Antibody Variants Against a Streptomyces Helix-Turn-Helix Protein

The target was a helix-turn-helix domain-containing protein from Streptomyces, with the sequence: MSGWIRQLRLERAREQLADPARSDVPVHLVAVRAGFEHHPVFTRAFRSAYGMSARDYRRRALLQETGTDRQTTVDSASTRRRPLPGG

The starting antibody Fv, numbered sequentially along each chain, was: VH: QVQLQQSGPELVRPGASVKISCKASGYDITKAETNWVKQRPGQGLEWIGWILPRLNEIKYNEKFKGKATLTVDKSSSTAFMQLSSLTSEDSAVYFCATLTKRDGMYWGQGTTVTVSS VL: DIVMTQAAFSNPVTLGTSASISCRSSKSVVFINGINLLYWYLQRPGQSPQLLIYRASNRASGVPDRFSGSGSGTDFALRISRVEAEDVGVYYCGQDLESTLTFGTGTKLELK

Predicted complex (target, then binder):
Amino acid sequence: MSGWIRQLRLERAREQLADPARSDVPVHLVAVRAGFEHHPVFTRAFRSAYGMSARDYRRRALLQETGTDRQTTVDSASTRRRPLPGG
Amino acid sequence: QVQLQQSGPELVRPGASVKISCKASGYDITKAETNWVKQRPGQGLEWIGWILPRLNEIKYNEKFKGKATLTVDKSSSTAFMQLSSLTSEDSAVYFCATLTKRDGMYWGQGTTVTVSS
Amino acid sequence: DIVMTQAAFSNPVTLGTSASISCRSSKSVVFINGINLLYWYLQRPGQSPQLLIYRASNRASGVPDRFSGSGSGTDFALRISRVEAEDVGVYYCGQDLESTLTFGTGTKLELK
Repeated sequence: MSGWIRQLRLERAREQLADPARSDVPVHLVAVRAGFEHHPVFTRAFRSAYGMSARDYRRRALLQETGTDRQTTVDSASTRRRPLPGG
Repeated sequence: QVQLQQSGPELVRPGASVKISCKASGYDITKAETNWVKQRPGQGLEWIGWILPRLNEIKYNEKFKGKATLTVDKSSSTAFMQLSSLTSEDSAVYFCATLTKRDGMYWGQGTTVTVSS
Repeated sequence: DIVMTQAAFSNPVTLGTSASISCRSSKSVVFINGINLLYWYLQRPGQSPQLLIYRASNRASGVPDRFSGSGSGTDFALRISRVEAEDVGVYYCGQDLESTLTFGTGTKLELK
């Protein structure tokens, strides 16, 4: 896989891992959907590119409430009606 | 207000098991990470593991695999830790602590477990 | 695992003066979005730990502004201006970058 194509696929996977609507999708399926047919290849490439595992990244990204977080708990006054699909 | 209320102190015999509860209020326990921490008298903080229902994931410190089992009951908003095959080394205060989506960590009051012959 | 290193004791301080507590990590605790995943806790005698500082420099709700956190990467400090008697206790740094959380061994704040 060329370095440029691999980089694009890794960025797609990273974005999907940070998406709360996709928290139910297993990491290996995120990798396949981003274009990685072999999970060990994805695992090494992700760690090499980002300095951490995809699983560790997902956990931290979802806890940090980055700009993709559209769902809030009842502790925020605003979200009682429409939880985003995907969880 | 985020609050964690833990079950009361336990006095148990070697070889027994104990199950500590951590009742969460003021947030959705299924979207937060519940951590468990051991502190022996006069010692520092030792991380046991976390459970994150949103991802259907549990992570253990390798030292505690086979010793601790983490679960969450969504209907009662309660996290549990079971400690098995107790020895005197397990005598400690055990804390639950949560990271919420605001990146704040809140701690329970602690549960003292005393393993005595 | 990321090892967090703290001295067991602070330099003794007089009430009303400043204290500084250091924490070093064996590996960078910076998340890929640039945030330092470094936390400070205070445990007063007989109490559970209390969060003081999250993400290296942000005060938790209800924490007085005389507490401040600084540093990045692997070197961090907690500063307490105008130390009060209620600040006595053990200060822990902790990180949660890689799904294995680790704490420093704690630094006991001593008063003269």

Nothing was measured at the bench, and all structures and outcomes described here were computed predictions.

The first variant carried heavy-chain L55E in CDR-H2, where leucine had rested against target Ser23, Arg58, Arg59 and Leu62. It ranked far lower than the starting design. No reliable pose emerged, but a carboxylate may have been hard to accommodate against the nonpolar parts of this patch, despite the nearby arginines.

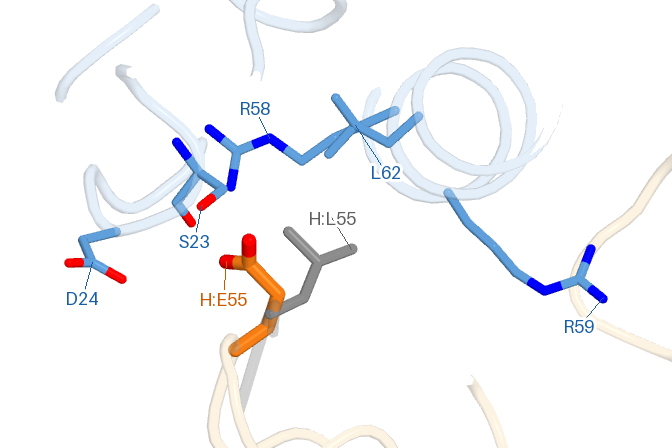
Heavy-chain L55E is overlaid on the earlier pose near target Ser23, Arg58, Arg59 and Leu62, with the old side chain gray, the new one orange and target residues blue. Here and below, any dashes link polar atoms that lie close in one sampled model; a bond that most other predictions lack is treated as absent in the text.

The second variant combined heavy-chain R54W and K59Y in CDR-H2 with light-chain L97Y in CDR-L3. The arginine had grazed target Pro20, Ser23 and Leu62, the lysine had sat near the similarly charged target Arg55, and the leucine had brushed target Met52. Predicted binding was greatly reduced, and the starting design remained the running best. The complex could not be modelled with confidence. The aromatic rings may have crowded the interface, although no single edit could be blamed.

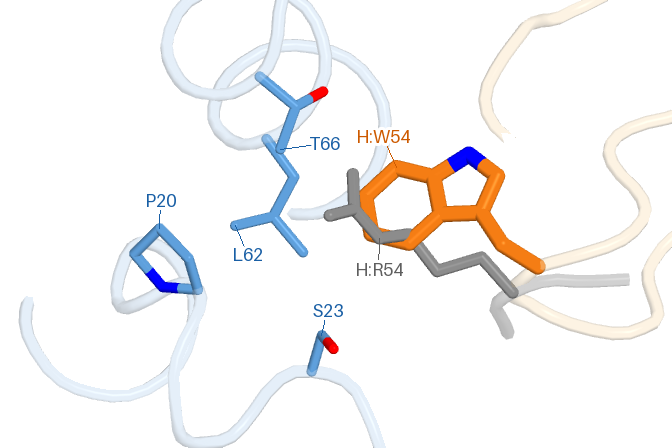
Heavy-chain R54W is shown with target Pro20, Ser23, Leu62 and Thr66.

Light-chain L37V shortened a CDR-L1 side chain that lay against target Arg60. The modelled interface improved, and this variant became the running best. Valine kept that contact, while light-chain Glu98 gained a backbone hydrogen bond to target Arg59. Target Arg55 lost both its backbone hydrogen bond with heavy-chain Ile58 and its unfavorable proximity to heavy-chain Lys59. The shorter side chain probably let the light chain settle more comfortably against the target helix.

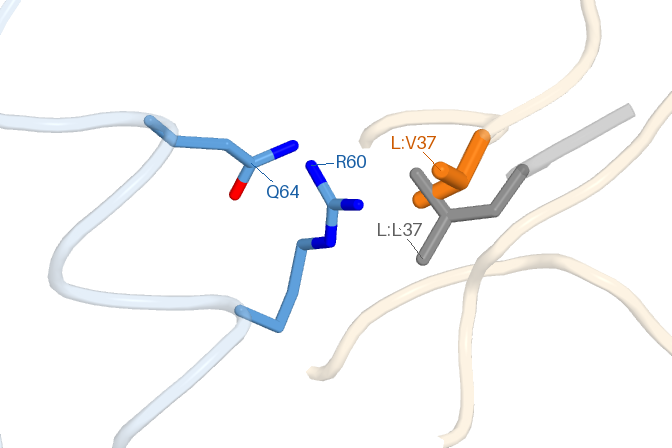
Light-chain L37V is shown beside target Arg60 and Gln64.

On that background, heavy-chain E33L replaced a CDR-H1 glutamate that formed a salt bridge with target Arg59 and touched target Leu63. The predicted effect was strongly negative. Leucine still reached Leu63, but the pose shifted, heavy-chain Glu57 paired with Arg59 instead, and light-chain Phe31 lost target Tyr57, Ala61 and Gln64. The original charge pair apparently helped to hold the whole Fv in register.

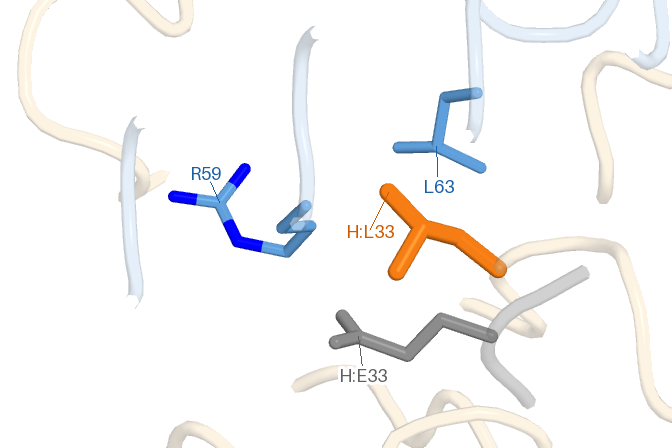
Heavy-chain E33L is shown with target Arg59 and Leu63.

The next variant joined heavy-chain E33V to light-chain I35T and S99D. Besides the glutamate paired with target Arg59, it replaced a CDR-L1 isoleucine that skimmed target Gln64 and a CDR-L3 serine hydrogen-bonded to target Asp56. It came out far behind in the prediction, with no dependable pose. Removing the salt bridge and placing an acid beside Asp56 were both plausible causes.

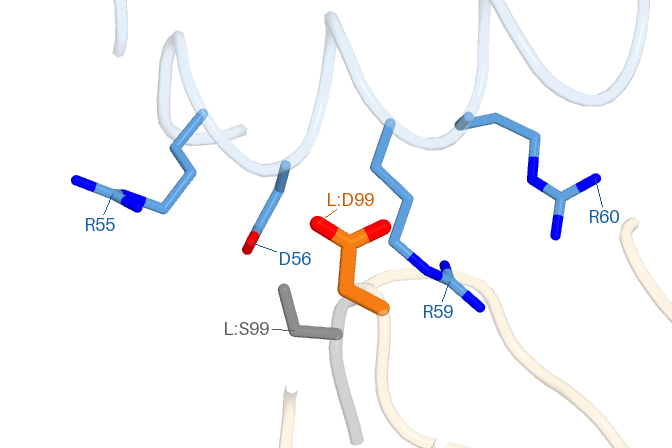
Light-chain S99D is overlaid on the earlier pose near target Arg55, Asp56, Arg59 and Arg60.

Light-chain I35V alone trimmed the isoleucine at the edge of target Gln64. Predicted binding was essentially unchanged, and the edit was not kept. Valine made the same glancing contact, while heavy-chain Lys101 lost touch with target Gly67. The extra methyl group of isoleucine seemed to contribute little.

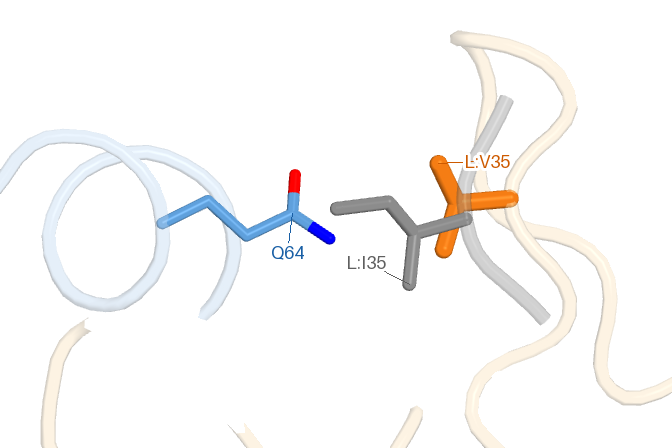
Light-chain I35V is shown next to target Gln64.

Heavy-chain T100V and R102D in CDR-H3 were then combined with light-chain L101Y in CDR-L3. Neither heavy-chain residue had made lasting contact with the target, and the leucine had only brushed target Arg59. The variant ranked higher, and all three edits were carried forward.

In a shifted pose, heavy-chain Asp102 lay against target Leu63 and Gln64 and made a main-chain hydrogen bond with the backbone of Leu63, which heavy-chain Val100 also grazed. On the light chain, Tyr101 and Tyr39 hydrogen-bonded to target Arg59 and Arg60, respectively. Exchanging arginine for a short acid may have let CDR-H3 approach this arginine-rich target, but the new tyrosine hydroxyl could also have contributed.

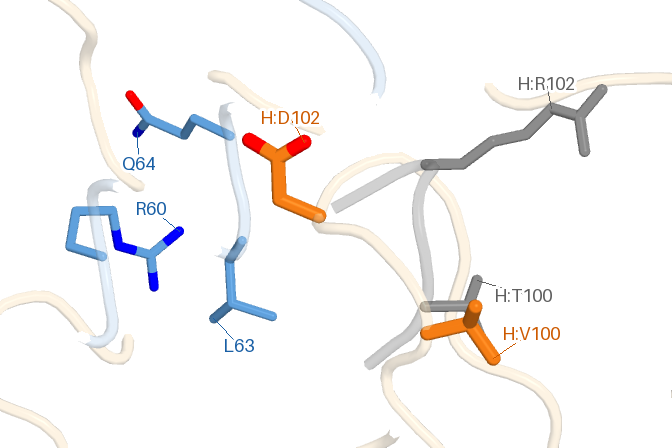
Heavy-chain R102D and T100V are shown near target Arg60, Leu63 and Gln64, with the old binder overlaid on the new pose.

The eighth variant carried heavy-chain R54Q and D102R with light-chain V37I. The arginine had lightly touched target Pro20, Ser23 and Leu62, the aspartate had engaged target Leu63 and Gln64, and the valine had met target Arg60. The modelled interface deteriorated. Glutamine and isoleucine kept their predecessors' contacts, but the pose moved, heavy-chain Arg102 merely skimmed target Thr68, and light-chain Tyr101 lost its hydrogen bond. The restored positive charge was a likely cause, though it was not tested alone.

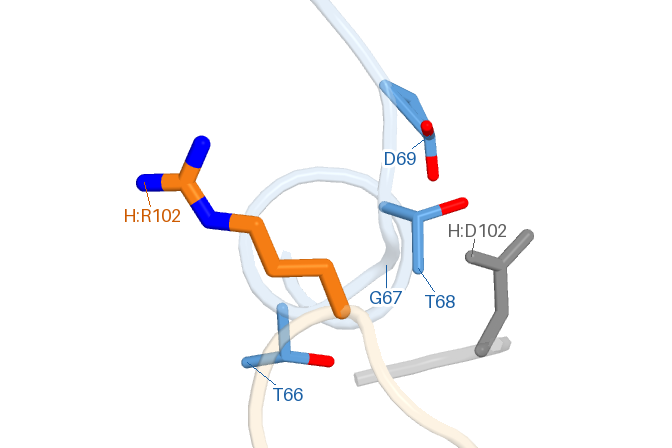
Heavy-chain D102R is shown near target Thr66 to Asp69, with the old binder overlaid on the new pose.

Heavy-chain T34S, at a CDR-H1 position without stable target contact, was next combined with light-chain I32P and I35V in CDR-L1. Light-chain Ile32 had leaned on target Tyr50 and Tyr57, and Ile35 by now rested against target Gln64. The variant came out level in the prediction, so the running best stood. Proline retained both tyrosines and added target Met52, while valine retained Gln64. A new salt bridge between heavy-chain Lys101 and target Glu65 may have been offset by the loss of a backbone hydrogen bond between light-chain Asp96 and target Arg60.

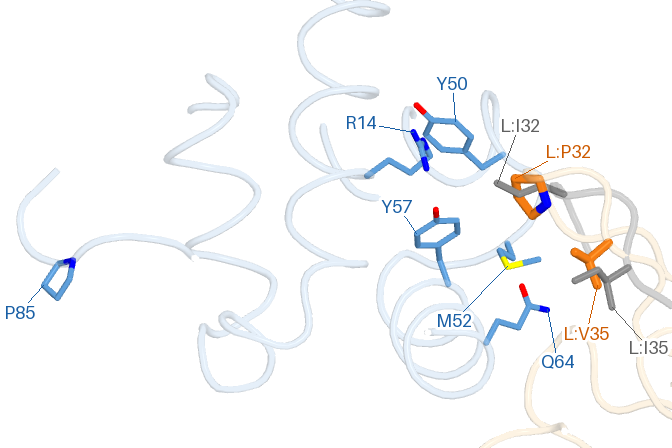
Light-chain I32P and I35V are shown with target Tyr50, Met52, Tyr57 and Gln64.

Light-chain I32P then appeared with D96S and L97A in CDR-L3 of the same chain. The isoleucine had contacted target Tyr50 and Tyr57, the aspartate had made salt bridges and backbone hydrogen bonds with target Arg59 and Arg60, and the leucine had touched target Met52. This variant ranked far lower. Serine kept only a backbone hydrogen bond to Arg60, alanine left Met52, and proline moved to target Gly51 as the pose shifted. Since the proline had been tolerated before, loss of the acid was the leading explanation, although the smaller alanine may have shared the blame.

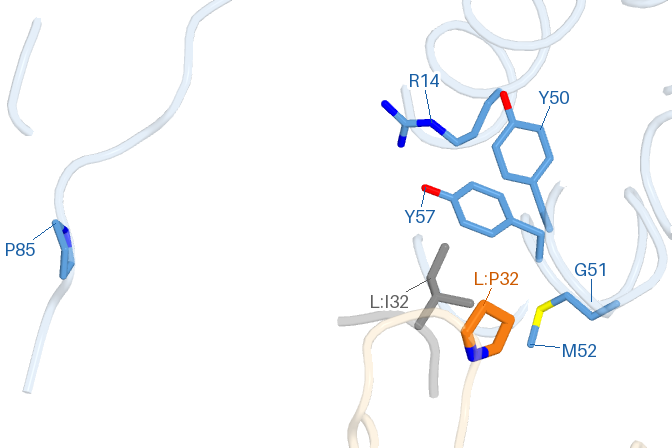
Light-chain I32P is shown with target Tyr50, Gly51, Met52 and Tyr57.

The eleventh variant combined heavy-chain L55N with light-chain I32P and I35V. The leucine had covered target Ser23, Arg58, Arg59 and Leu62, while the isoleucines had met target Tyr50, Tyr57 and Gln64. The predicted effect was positive, and the variant became the running best.

Asparagine made no persistent contact, proline lay against target Met52 and Tyr57, and valine stayed on Gln64. The pose shifted, giving light-chain Glu98 a salt bridge to target Arg47 but also placing it near target Asp56. Heavy-chain Glu57 lost its salt bridge to target Arg55, and light-chain Tyr101 its hydrogen bond to Arg59. The same light-chain pair had been neutral alongside heavy-chain T34S, which pointed to L55N without strictly isolating it. A small, uncharged polar residue may have freed CDR-H2 without the charge that glutamate had brought.

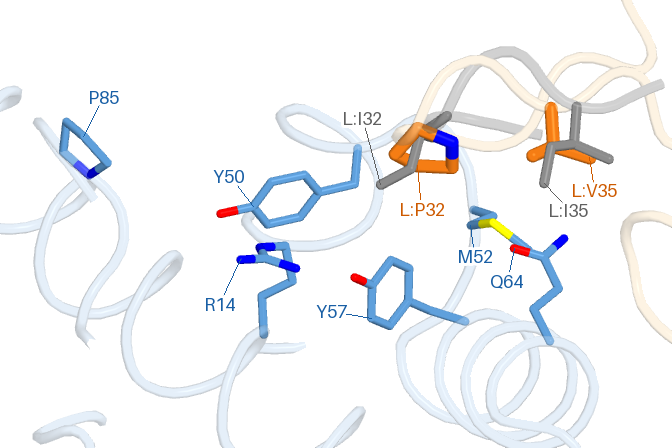
Light-chain I32P and I35V are shown among target Tyr50, Met52, Tyr57 and Gln64.

Heavy-chain K101M in CDR-H3 came next, with light-chain F31Y and Y39I in CDR-L1. The lysine had been close to target Arg70, the phenylalanine had nestled among target Met52, Tyr57, Arg60, Ala61 and Gln64, and the tyrosine had hydrogen-bonded to Arg60. Predicted binding was sharply reduced, and no trustworthy pose was obtained. Any relief of charge repulsion was perhaps outweighed by adding a hydroxyl to a snug site or by removing the hydrogen bond.

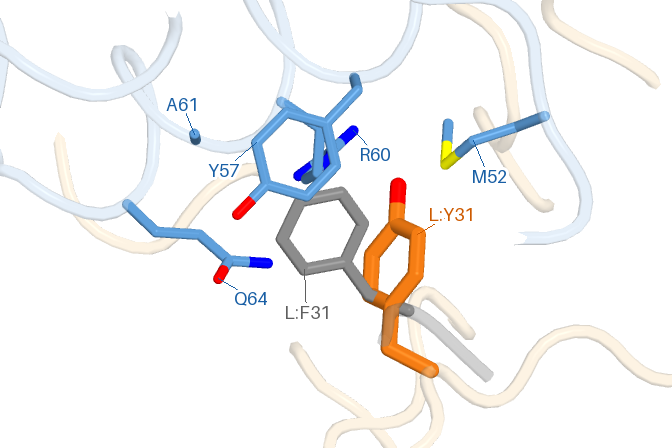
Light-chain F31Y is overlaid on the earlier pose among target Met52, Tyr57, Arg60, Ala61 and Gln64.

Another variant carried heavy-chain D102Y with light-chain V37I and S99Q. On the target, the aspartate had touched Leu63 and Gln64, the valine Arg60, and the serine Asp56 and Arg59. The modelled interface deteriorated severely. Tyrosine lay against target Gln64 and Gly67, isoleucine stayed on Arg60, and glutamine contacted target Arg55 and Arg59 with a backbone hydrogen bond to Asp56. The pose moved, separating heavy-chain Trp50 from Arg59 and light-chain Glu98 from target Arg47. Every replacement was larger, which suggested crowding.

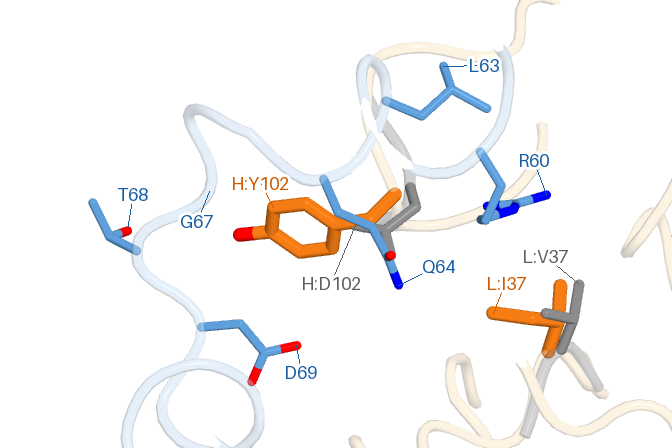
Heavy-chain D102Y and light-chain V37I are shown near target Arg60, Leu63, Gln64 and Gly67, with the old binder overlaid on the new pose.

Heavy-chain D102R was then combined with light-chain V35I and E98D. The aspartate had rested on target Leu63 and Gln64, the valine had also met Gln64, and the glutamate had paired with target Arg47. The variant came out far behind in the prediction. In an altered pose, arginine and isoleucine only grazed those partners, and light-chain Asp98 made no salt bridge. Charge reversal in CDR-H3 and the shorter reach of aspartate in CDR-L3 could each have mattered.

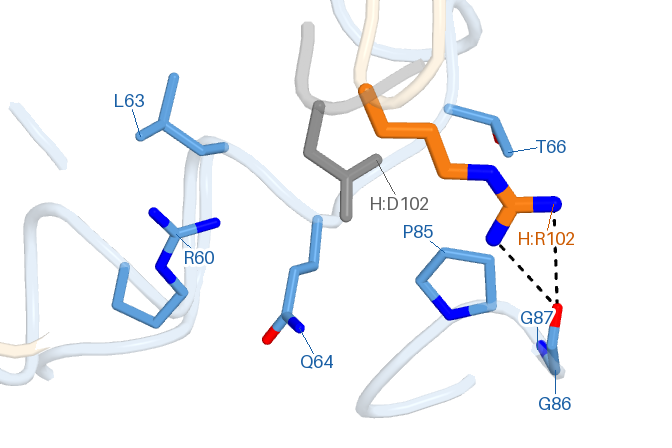
Heavy-chain D102R is shown with target Arg60, Leu63, Gln64 and Thr66.

The fifteenth variant joined heavy-chain R54K and D102S to light-chain N33P in CDR-L1. The arginine no longer had a stable contact, the aspartate lay on target Leu63 and Gln64, and the asparagine hydrogen-bonded to Gln64. The predicted effect was strongly negative. Neither lysine nor serine engaged the target, and proline only brushed target Arg14. As the pose shifted, light-chain Val35 also left Gln64. New hydrogen bonds from light-chain Lys27 and Pro32 apparently could not compensate for releasing this end of the helix.

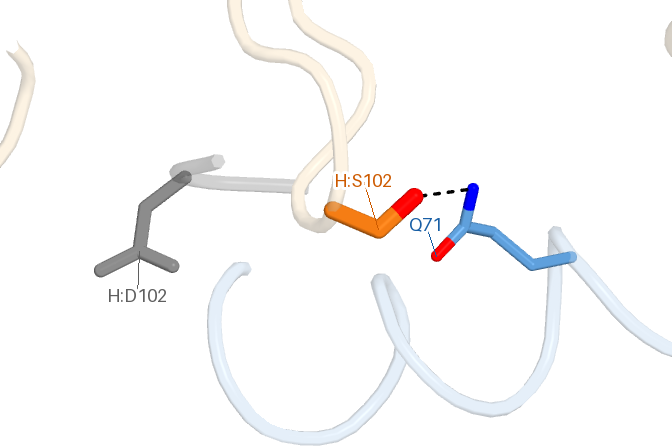
Heavy-chain D102S is shown near target Gln71, with the old binder overlaid on the new pose.

Light-chain V37L restored the original leucine where valine had been touching target Arg60. It ranked far lower than the running best. Leucine still met Arg60, but the pose changed, and heavy-chain Asp102 lost target Leu63 while light-chain Val35 lost target Gln64. As the only edit, it suggested that a slightly longer side chain here was enough to displace neighboring contacts.

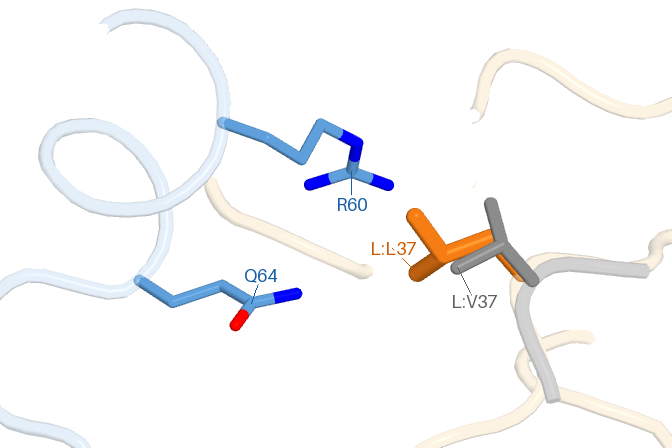
Light-chain V37L is shown near target Arg60 and Gln64, with the old binder overlaid on the new pose.

The best design overall was the eleventh variant, which ranked far higher than the start and had a confidently predicted interface. It carried heavy-chain L55N, T100V and R102D with light-chain I32P, I35V, L37V and L101Y, giving the sequence: VH: QVQLQQSGPELVRPGASVKISCKASGYDITKAETNWVKQRPGQGLEWIGWILPRNNEIKYNEKFKGKATLTVDKSSSTAFMQLSSLTSEDSAVYFCATLVKDDGMYWGQGTTVTVSS VL: DIVMTQAAFSNPVTLGTSASISCRSSKSVVFPNGVNVLYWYLQRPGQSPQLLIYRASNRASGVPDRFSGSGSGTDFALRISRVEAEDVGVYYCGQDLESTYTFGTGTKLELK

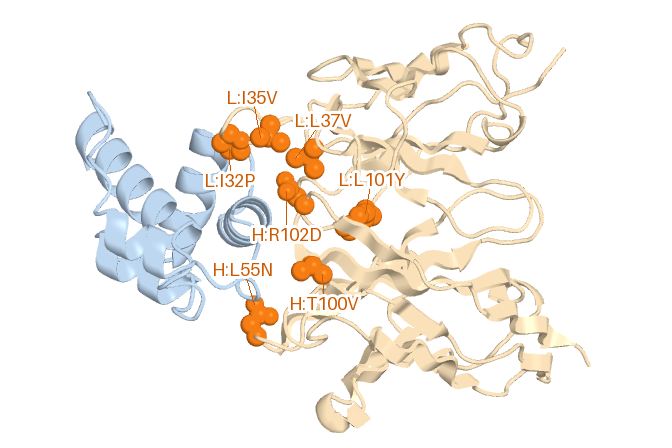
The final complex is shown with the target pale blue, the binder pale orange and the side chains that differ from the start as orange spheres.

Taken together, the predictions favored acids facing the target's helical arginines, with heavy-chain Glu33 at Arg59 and light-chain Asp96 at both Arg59 and Arg60. Heavy-chain Trp50 and light-chain Tyr39 supported these pairs, while light-chain Phe31 and Pro32 supplied nonpolar surface for target Met52 and Tyr57. The clearest size preference was for valine over leucine at light-chain position 37.

On the less direct evidence of combined edits, the predictions also favored heavy-chain Asp102 at target Leu63 and Gln64, light-chain Asn33 as a hydrogen-bond partner for Gln64, the small light-chain Ser99 beside target Asp56, and the longer acid of light-chain Glu98 for target Arg47. Light-chain position 35 accepted valine or isoleucine. The predictions disfavored removing the central acids, placing glutamate at heavy-chain position 55, returning arginine to heavy-chain position 102, and adding bulk where the loops already fitted closely against the helix.